A proline sits at the center of a greasy loop, flanked by valines and isoleucines, in the adenosylcobinamide kinase of an unclassified Elusimicrobiota bacterium. This loop and the helices nearby formed the site for a three-helix minibinder of 70 residues. All structures here were modelled, and every effect on binding was a computed judgment of the predicted interface, not a measurement.

The target sequence was: MSEFILITGGARSGKSTYARLRGEALPGPRTYVATCPVAFDAEMDARIASHKKDRDPKIWQTIEELKELPAVISQLHIQKVILVDCLTLWLYNFMREAKAGKLTFDEDMAKACCLELAEAARNFPGTILVITNELGSGIVPIVPAGRMYRDMVGRCNQILASAANEVVLTVCGQALKIKG

The binder began as: SAADRERDEYEKEARRILDKMERALAEGGDPDLIEDYAFRAAVIILHGGTDDPDIVSRLKRLWEEFEEQQ

Here is the predicted structure of the unmutated complex.
């Protein structure tokens, strides 16, 4: 029985811990898909190492996939649990690649990517957990592209939430089911 | 705590990107590269929930300097 669960919240709200523990409570095998961008800077190793410290490699297989989430989800059909961490960096990866090529990644393109992801998530035969962020309640960035990113994430969260069977908001380390 | 270490890593990354942005501005570097550094710093601030006023104000100052040069 397939289940698509979207988990959202602010910085340090407990999203990642909640998602990990939720996935660990289900039967395996389990795959953690990291969208952590190599291109924040070539020196992102410390952040990756910190996230790996919290996951038991006997319980979670870890793969890194910056962009091709629908394809990866389809390839992981043997897995009972997929945890994607996270949608917001996934969208950032598209924006970074487009900027490097002097192209635009706009809201319509993001919508198309999110619809494709939603379809793959709904078709996954196990449980898929997707972590995203509530960026709209933070400091408004002075950089226009930062504002565009914030708004794009908010709209894409709505698309994913519409497709999800369950949506969980984490706040103060507590989980509130807002859909499902 | 893991949450404190994560915040610290985001702040460190933001400062590292801002150092690169500032250096590129001082050297009259490629405007596309400078704008990219500014965008990356903004995303790190948003995603990490960074509220350190020195980091936020530094991005503001460097961005305004960049806009003046354009």
């Amino acid at each position: 029985m397939s289940e698509f669960i979207l988990i959202t919240g602010g910085a340090r709200s407990g999203k990642s811990t909640y998602a990990r523990l939720r996935g660990e409570a289900l039967p395996g095998p389990r795959t953690y898909v990291a969208t952590c961008p190599v291109a924040f800077d070539a020196e992102m190793d410390a952040r990756i190492a910190s996230h790996k410290k919290d996951r038991d490699p006997k319980i979670w297989q870890t793969i890194e996939e910056l962009k091709e989430l629908p394809a990866v989800i389809s390839q992981l059909h043997i897995q009972k649990v997929i945890l994607v961490d996270c949608l917001t960096l996934w969208l950032y990866n598209f924006m970074r690649e487009a900027k490097a090529g002097k192209l635009t990644f706009d809201e319509d393109m993001a919508k198309a990517c999110c619809l494709e992801l939603a379809e793959a998530a709904r078709n996954f035969p196990g449980t898929i957990l997707v972590i995203t962020n509530e960026l709209g309640s933070g400091i408004v960035p002075i950089v226009p592209a930062g504002r565009m990113y914030r708004d794009m994430v908010g709209r894409c969260n709505q698309i994913l939430a519409s497709a999800a069977n369950e949506v969980v908001l984490t706040v103060c380390g507590q989980a509130l089911k807002i859909k499902g | 705590s893991a949450a404190d270490r994560e915040r610290d890593e985001y702040e460190k990354e933001a400062r590292r990107i801002l150092d690169k942005m500032e250096r590129a501005l001082a050297e009259g570097g490629d405007p596309d590269l400078i704008e990219d550094y500014a965008f990356r710093a903004a995303v790190i601030i948003l995603h990490g929930g960074t509220d350190d006023p020195d980091i936020v104000s530094r991005l503001k100052r460097l961005w305004e300097e960049f806009e003046e040069q354009q």

Each round altered the best design so far, called the template. In the first, T50I outperformed the starting design in silico and was kept. Threonine and isoleucine alike, in the loop after the binder's second helix, only grazed target Ile139, so the contacts left the gain unexplained.

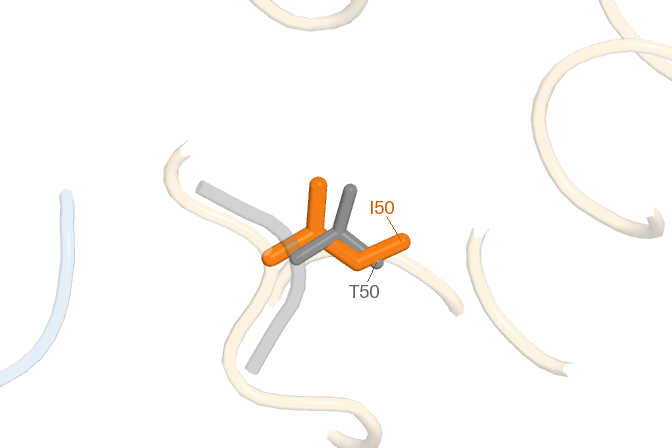
T50I, with no target residue near enough to draw; close-ups show old side chains in gray, new ones in orange and target residues in blue. These views use one predicted model apiece and draw its polar contacts as dashes; the description keeps to bonds found in a majority of the models.

Round two combined A2E, K12R and H47N, and the calculation favored them, making this the template. Near the end of the second helix, His47 had hydrogen-bonded to target Thr88 and rested against Leu89. Asn47 kept the Thr88 bond and added bonds to target Tyr149 and, through backbone, Asn133. In the first helix, Glu2 and Arg12 merely came near like charges, target Asp54 and Arg47. A compact amide suiting a polar recess was the likeliest explanation, though no replacement was tested alone.

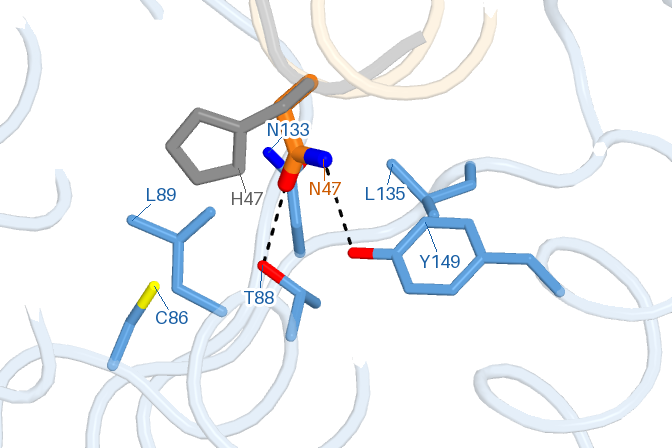
H47N among target Thr88, Leu89, Asn133 and Tyr149.

With E13L, D36E and I45R, round three ran level with the template, which stayed. In the first helix, position 13 traded target Ile48 for Glu43 while still touching Met44. In the second, Glu36 lost the salt bridge that aspartate had made with target Arg96, whereas Arg45 reached Ile139 and bonded to its backbone, where isoleucine had made no lasting contact. Gain and loss may have cancelled.

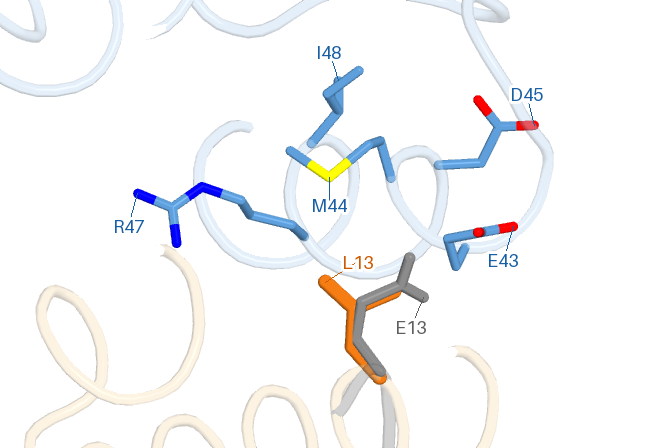
E13L near target Glu43, Met44 and Ile48.

R12M, G48L and E64D underperformed in silico in round four and were dropped. Gly48, ending the binder's second helix, had made a backbone hydrogen bond with target Arg12; leucine lost it and only brushed Ala11. Binder Met12 found no partner, and the shorter Asp64 in the third helix drew back from target Ile142. Glycine may have allowed a close backbone approach, but the blame could not be apportioned.

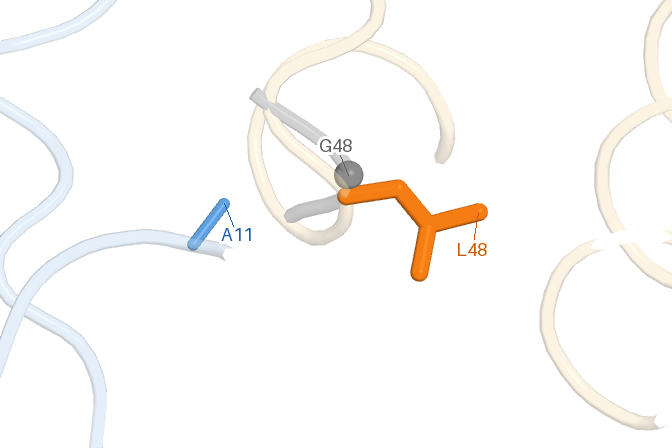
G48L beside target Ala11.

Round five, K60R, made no appreciable difference and was not adopted. Both residues lay against target Ile142 from the third helix, presumably using the hydrocarbon stem that lysine and arginine share.

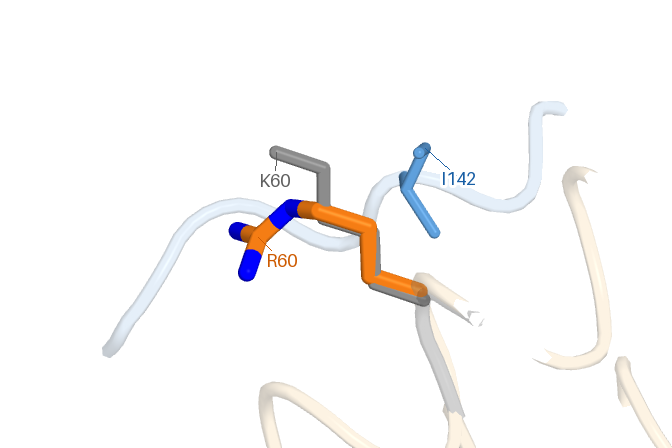
K60R beside target Ile142.

The calculation was likewise indifferent to E13L alone in round six. Glutamate had touched target Met44 and Ile48, and leucine touched Phe40 and Met44. A greasier side chain brought no evident benefit, and Glu13 remained.

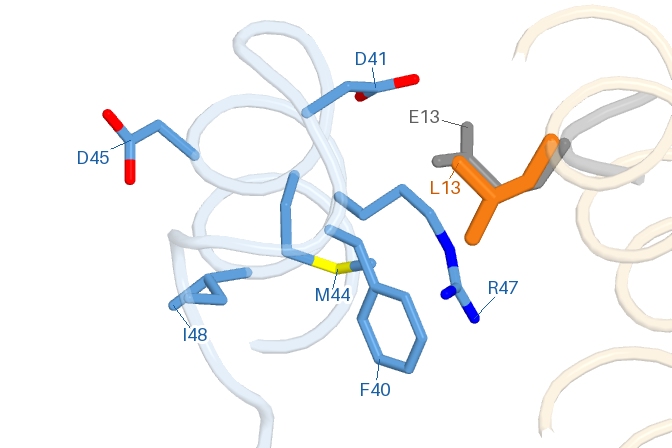
E13L near target Phe40, Met44 and Ile48.

In round seven, A42D matched the template without displacing it. Ala42, midway along the second helix, had touched only target Val143. Aspartate fitted against Pro141, Ile142, Val143 and Gly146 and hydrogen-bonded to the backbone of Ile142 and Val143. Backbone amides can bind a carboxylate even in a greasy loop, but the cost of stripping water from the charge may have offset the gain.

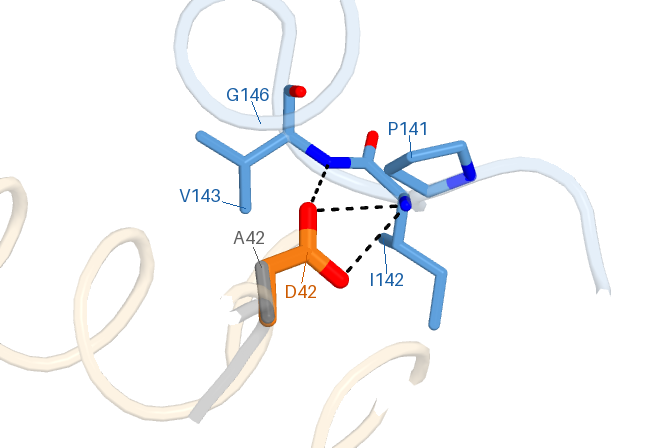
A42D against target Pro141, Ile142, Val143 and Gly146.

Round eight paired A42D with I45R, outperformed the template in silico and became the new one. Asp42 made the same contacts as in round seven. One helical turn away, Arg45 replaced an idle isoleucine, lay along target Ile139 and Ile142, and bonded to the backbone of Val140. Neither replacement had brought a gain in its earlier setting, which suggested cooperation: the pair engaged the loop's backbone with complementary groups, and the arginine may have balanced the aspartate's charge.

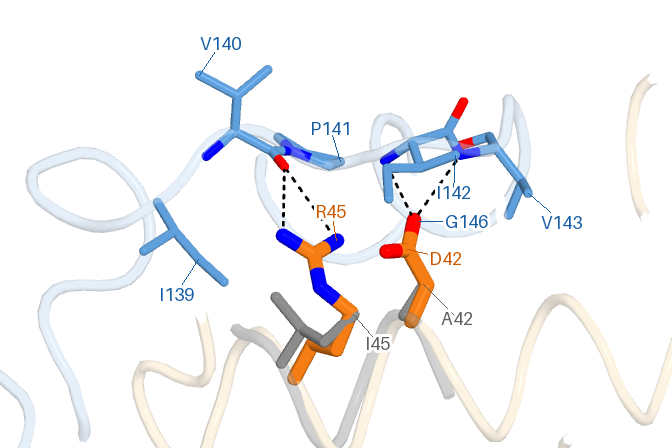
A42D and I45R along the target loop from Ile139 to Val143.

The calculation strongly disfavored V43W with R45W in round nine, and both were discarded. Binder Val43 had nestled against target Tyr92 and Tyr149; tryptophan added Leu89 and a hydrogen bond to Tyr149. Trp45 still touched Ile139 and Ile142 but gave up the bond to Val140. Crowding by the large rings, or the loss of arginine beside Asp42, could have outweighed the new contacts.

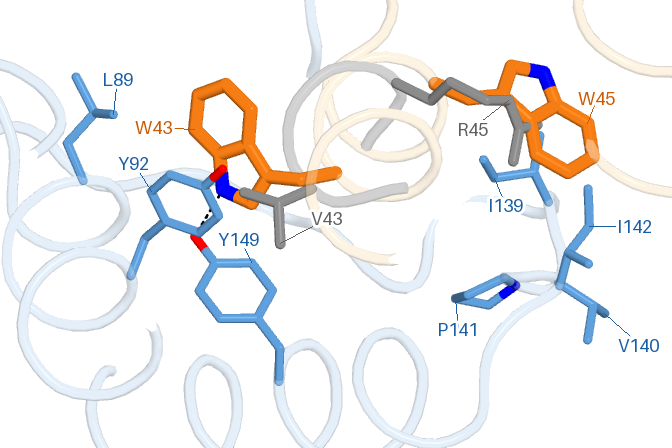
V43W and R45W with target Tyr92, Tyr149, Ile139 and Ile142.

E2K, E35Y and N47I, in round ten, underperformed in silico and were set aside. Lys2 turned a repulsion with target Asp54 into a salt bridge, but Tyr35, in the second helix, exchanged a salt bridge with Lys99 for contact with Ala145. Ile47 rested on target Leu89 and forfeited the bonds to Thr88, Tyr149 and Asn133. The polar losses probably dominated, although their separate shares were unknown.

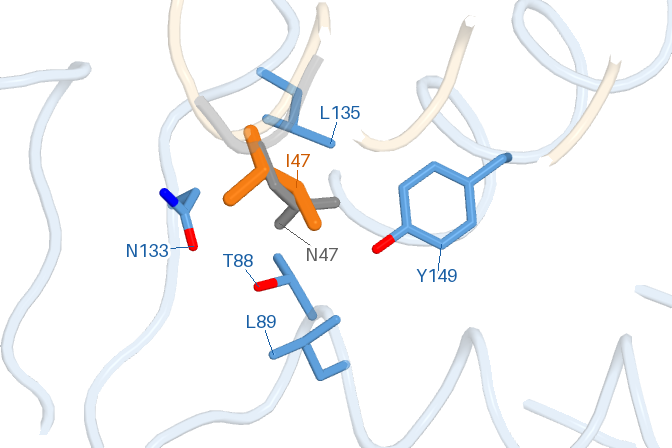
N47I among target Thr88, Leu89, Asn133 and Tyr149.

Round eleven, D42W, was heavily disfavored by the calculation and went no further. Of aspartate's partners, tryptophan kept only target Pro141; the backbone bonds vanished and the binder shifted on the target. Since alanine and aspartate had both been accommodated, the indole was probably too large.

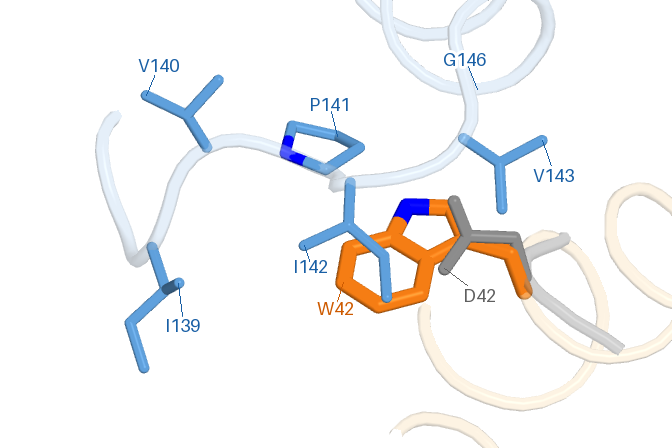
D42W against the target loop around Pro141.

L46F underperformed badly in silico in round twelve, leaving the template intact. Leu46, on the second helix, had filled a hollow lined by target Leu135, Ile139, Pro141, Gly146 and Tyr149. Phenylalanine touched all these and Arg150 too, but binder Asn47 lost its backbone bond to Asn133. The rigid ring seemed to fit less well than branched leucine, despite its wider reach.

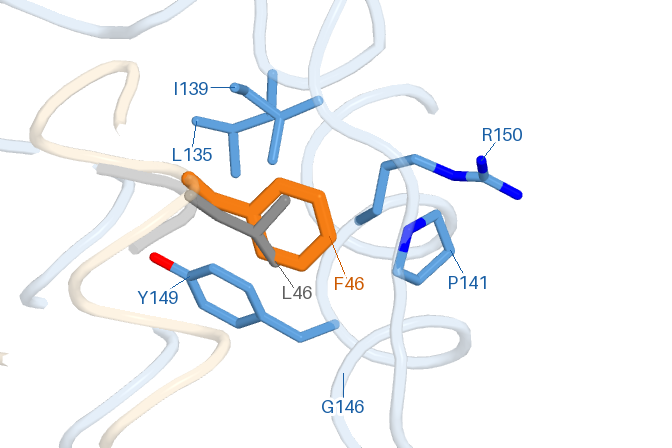
L46F among target Leu135, Ile139, Pro141, Tyr149 and Arg150.

Round thirteen, D32E, changed little in the calculation and was not retained. At the start of the second helix, either acid formed a salt bridge with target Lys102, whose flexible side chain could presumably meet both lengths.

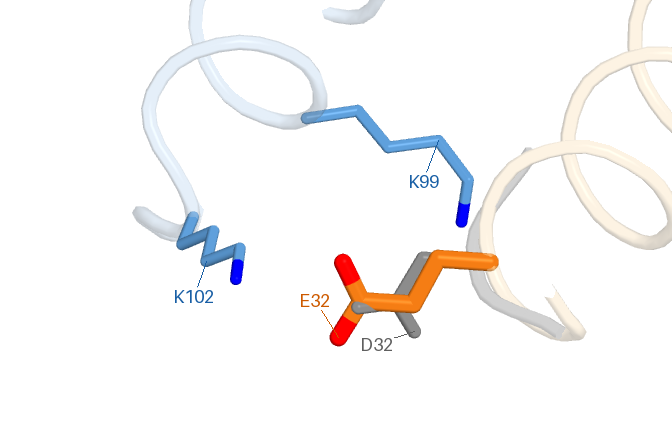
D32E near target Lys99 and Lys102.

In round fourteen, E6M, E13F and L59K were sharply disfavored by the calculation and abandoned. Met6, in the first helix, lost a faint contact with target Arg12, and Phe13 moved from Met44 and Ile48 to Phe40, Met44 and Ala46. In the third helix, Leu59 had leaned on target Ile142, which lysine hardly reached. Putting a charge beside this greasy loop was a plausible cause, but it was not isolated.

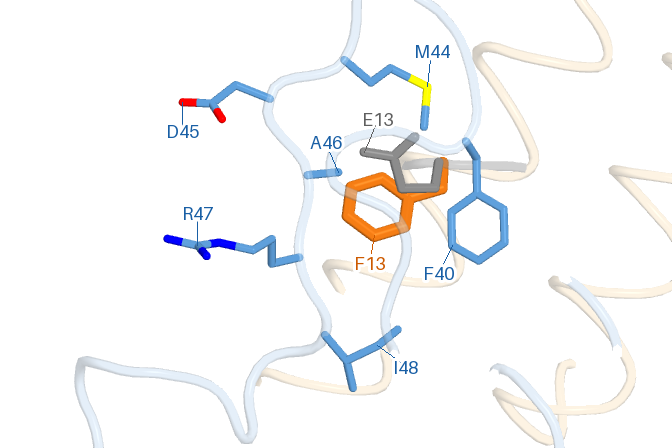
E13F near target Phe40, Met44 and Ala46.

E13Q tied with the template in round fifteen and was left out. Glutamine let go of target Met44 and Ile48 and only skimmed Phe40, suggesting that position 13 contributed little.

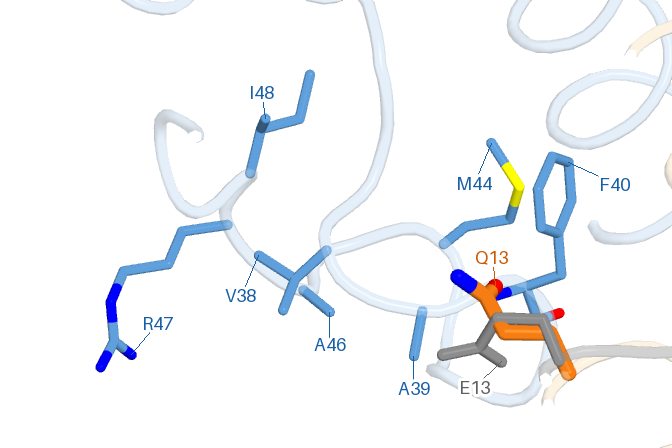
E13Q near target Phe40, Met44 and Ile48.

The best design was therefore that of round eight, carrying A2E, K12R, A42D, I45R, H47N and T50I. It far outperformed the starting design in silico, and its interface was predicted with confidence.

Its sequence was: SEADRERDEYEREARRILDKMERALAEGGDPDLIEDYAFRADVIRLNGGIDDPDIVSRLKRLWEEFEEQQ

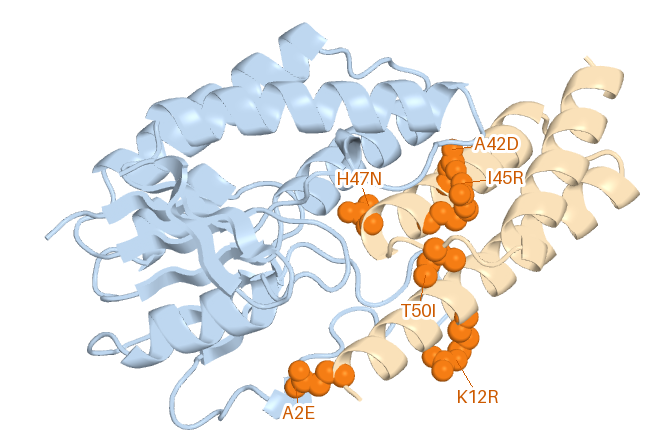
The final complex, with the target pale blue, the binder pale orange and side chains that differ from the start as orange spheres.

For this target, the predictions favored an interface carried by the binder's second helix. Asp42 and Arg45 together gripped the backbone of the loop around target Pro141, Leu46 filled the adjacent hollow, and a small polar Asn47 met Thr88, Asn133 and Tyr149. The best design also kept Phe39 and Val43 against target Tyr92, Gly48 close to Arg12, nonpolar Leu59 and Trp63 on the loop, and acids at 32, 35 and 36 facing Lys102, Lys99 and Arg96. Positions 13, 32 and 60 tolerated modest changes.

The clearest things to avoid were large aromatics at 42 and 46. Tryptophans at 43 and 45, isoleucine at 47, leucine at 48 and lysine at 59 were suspect too, though each was disfavored only alongside other replacements. Close fit and paired backbone groups appeared to serve predicted binding better than added bulk.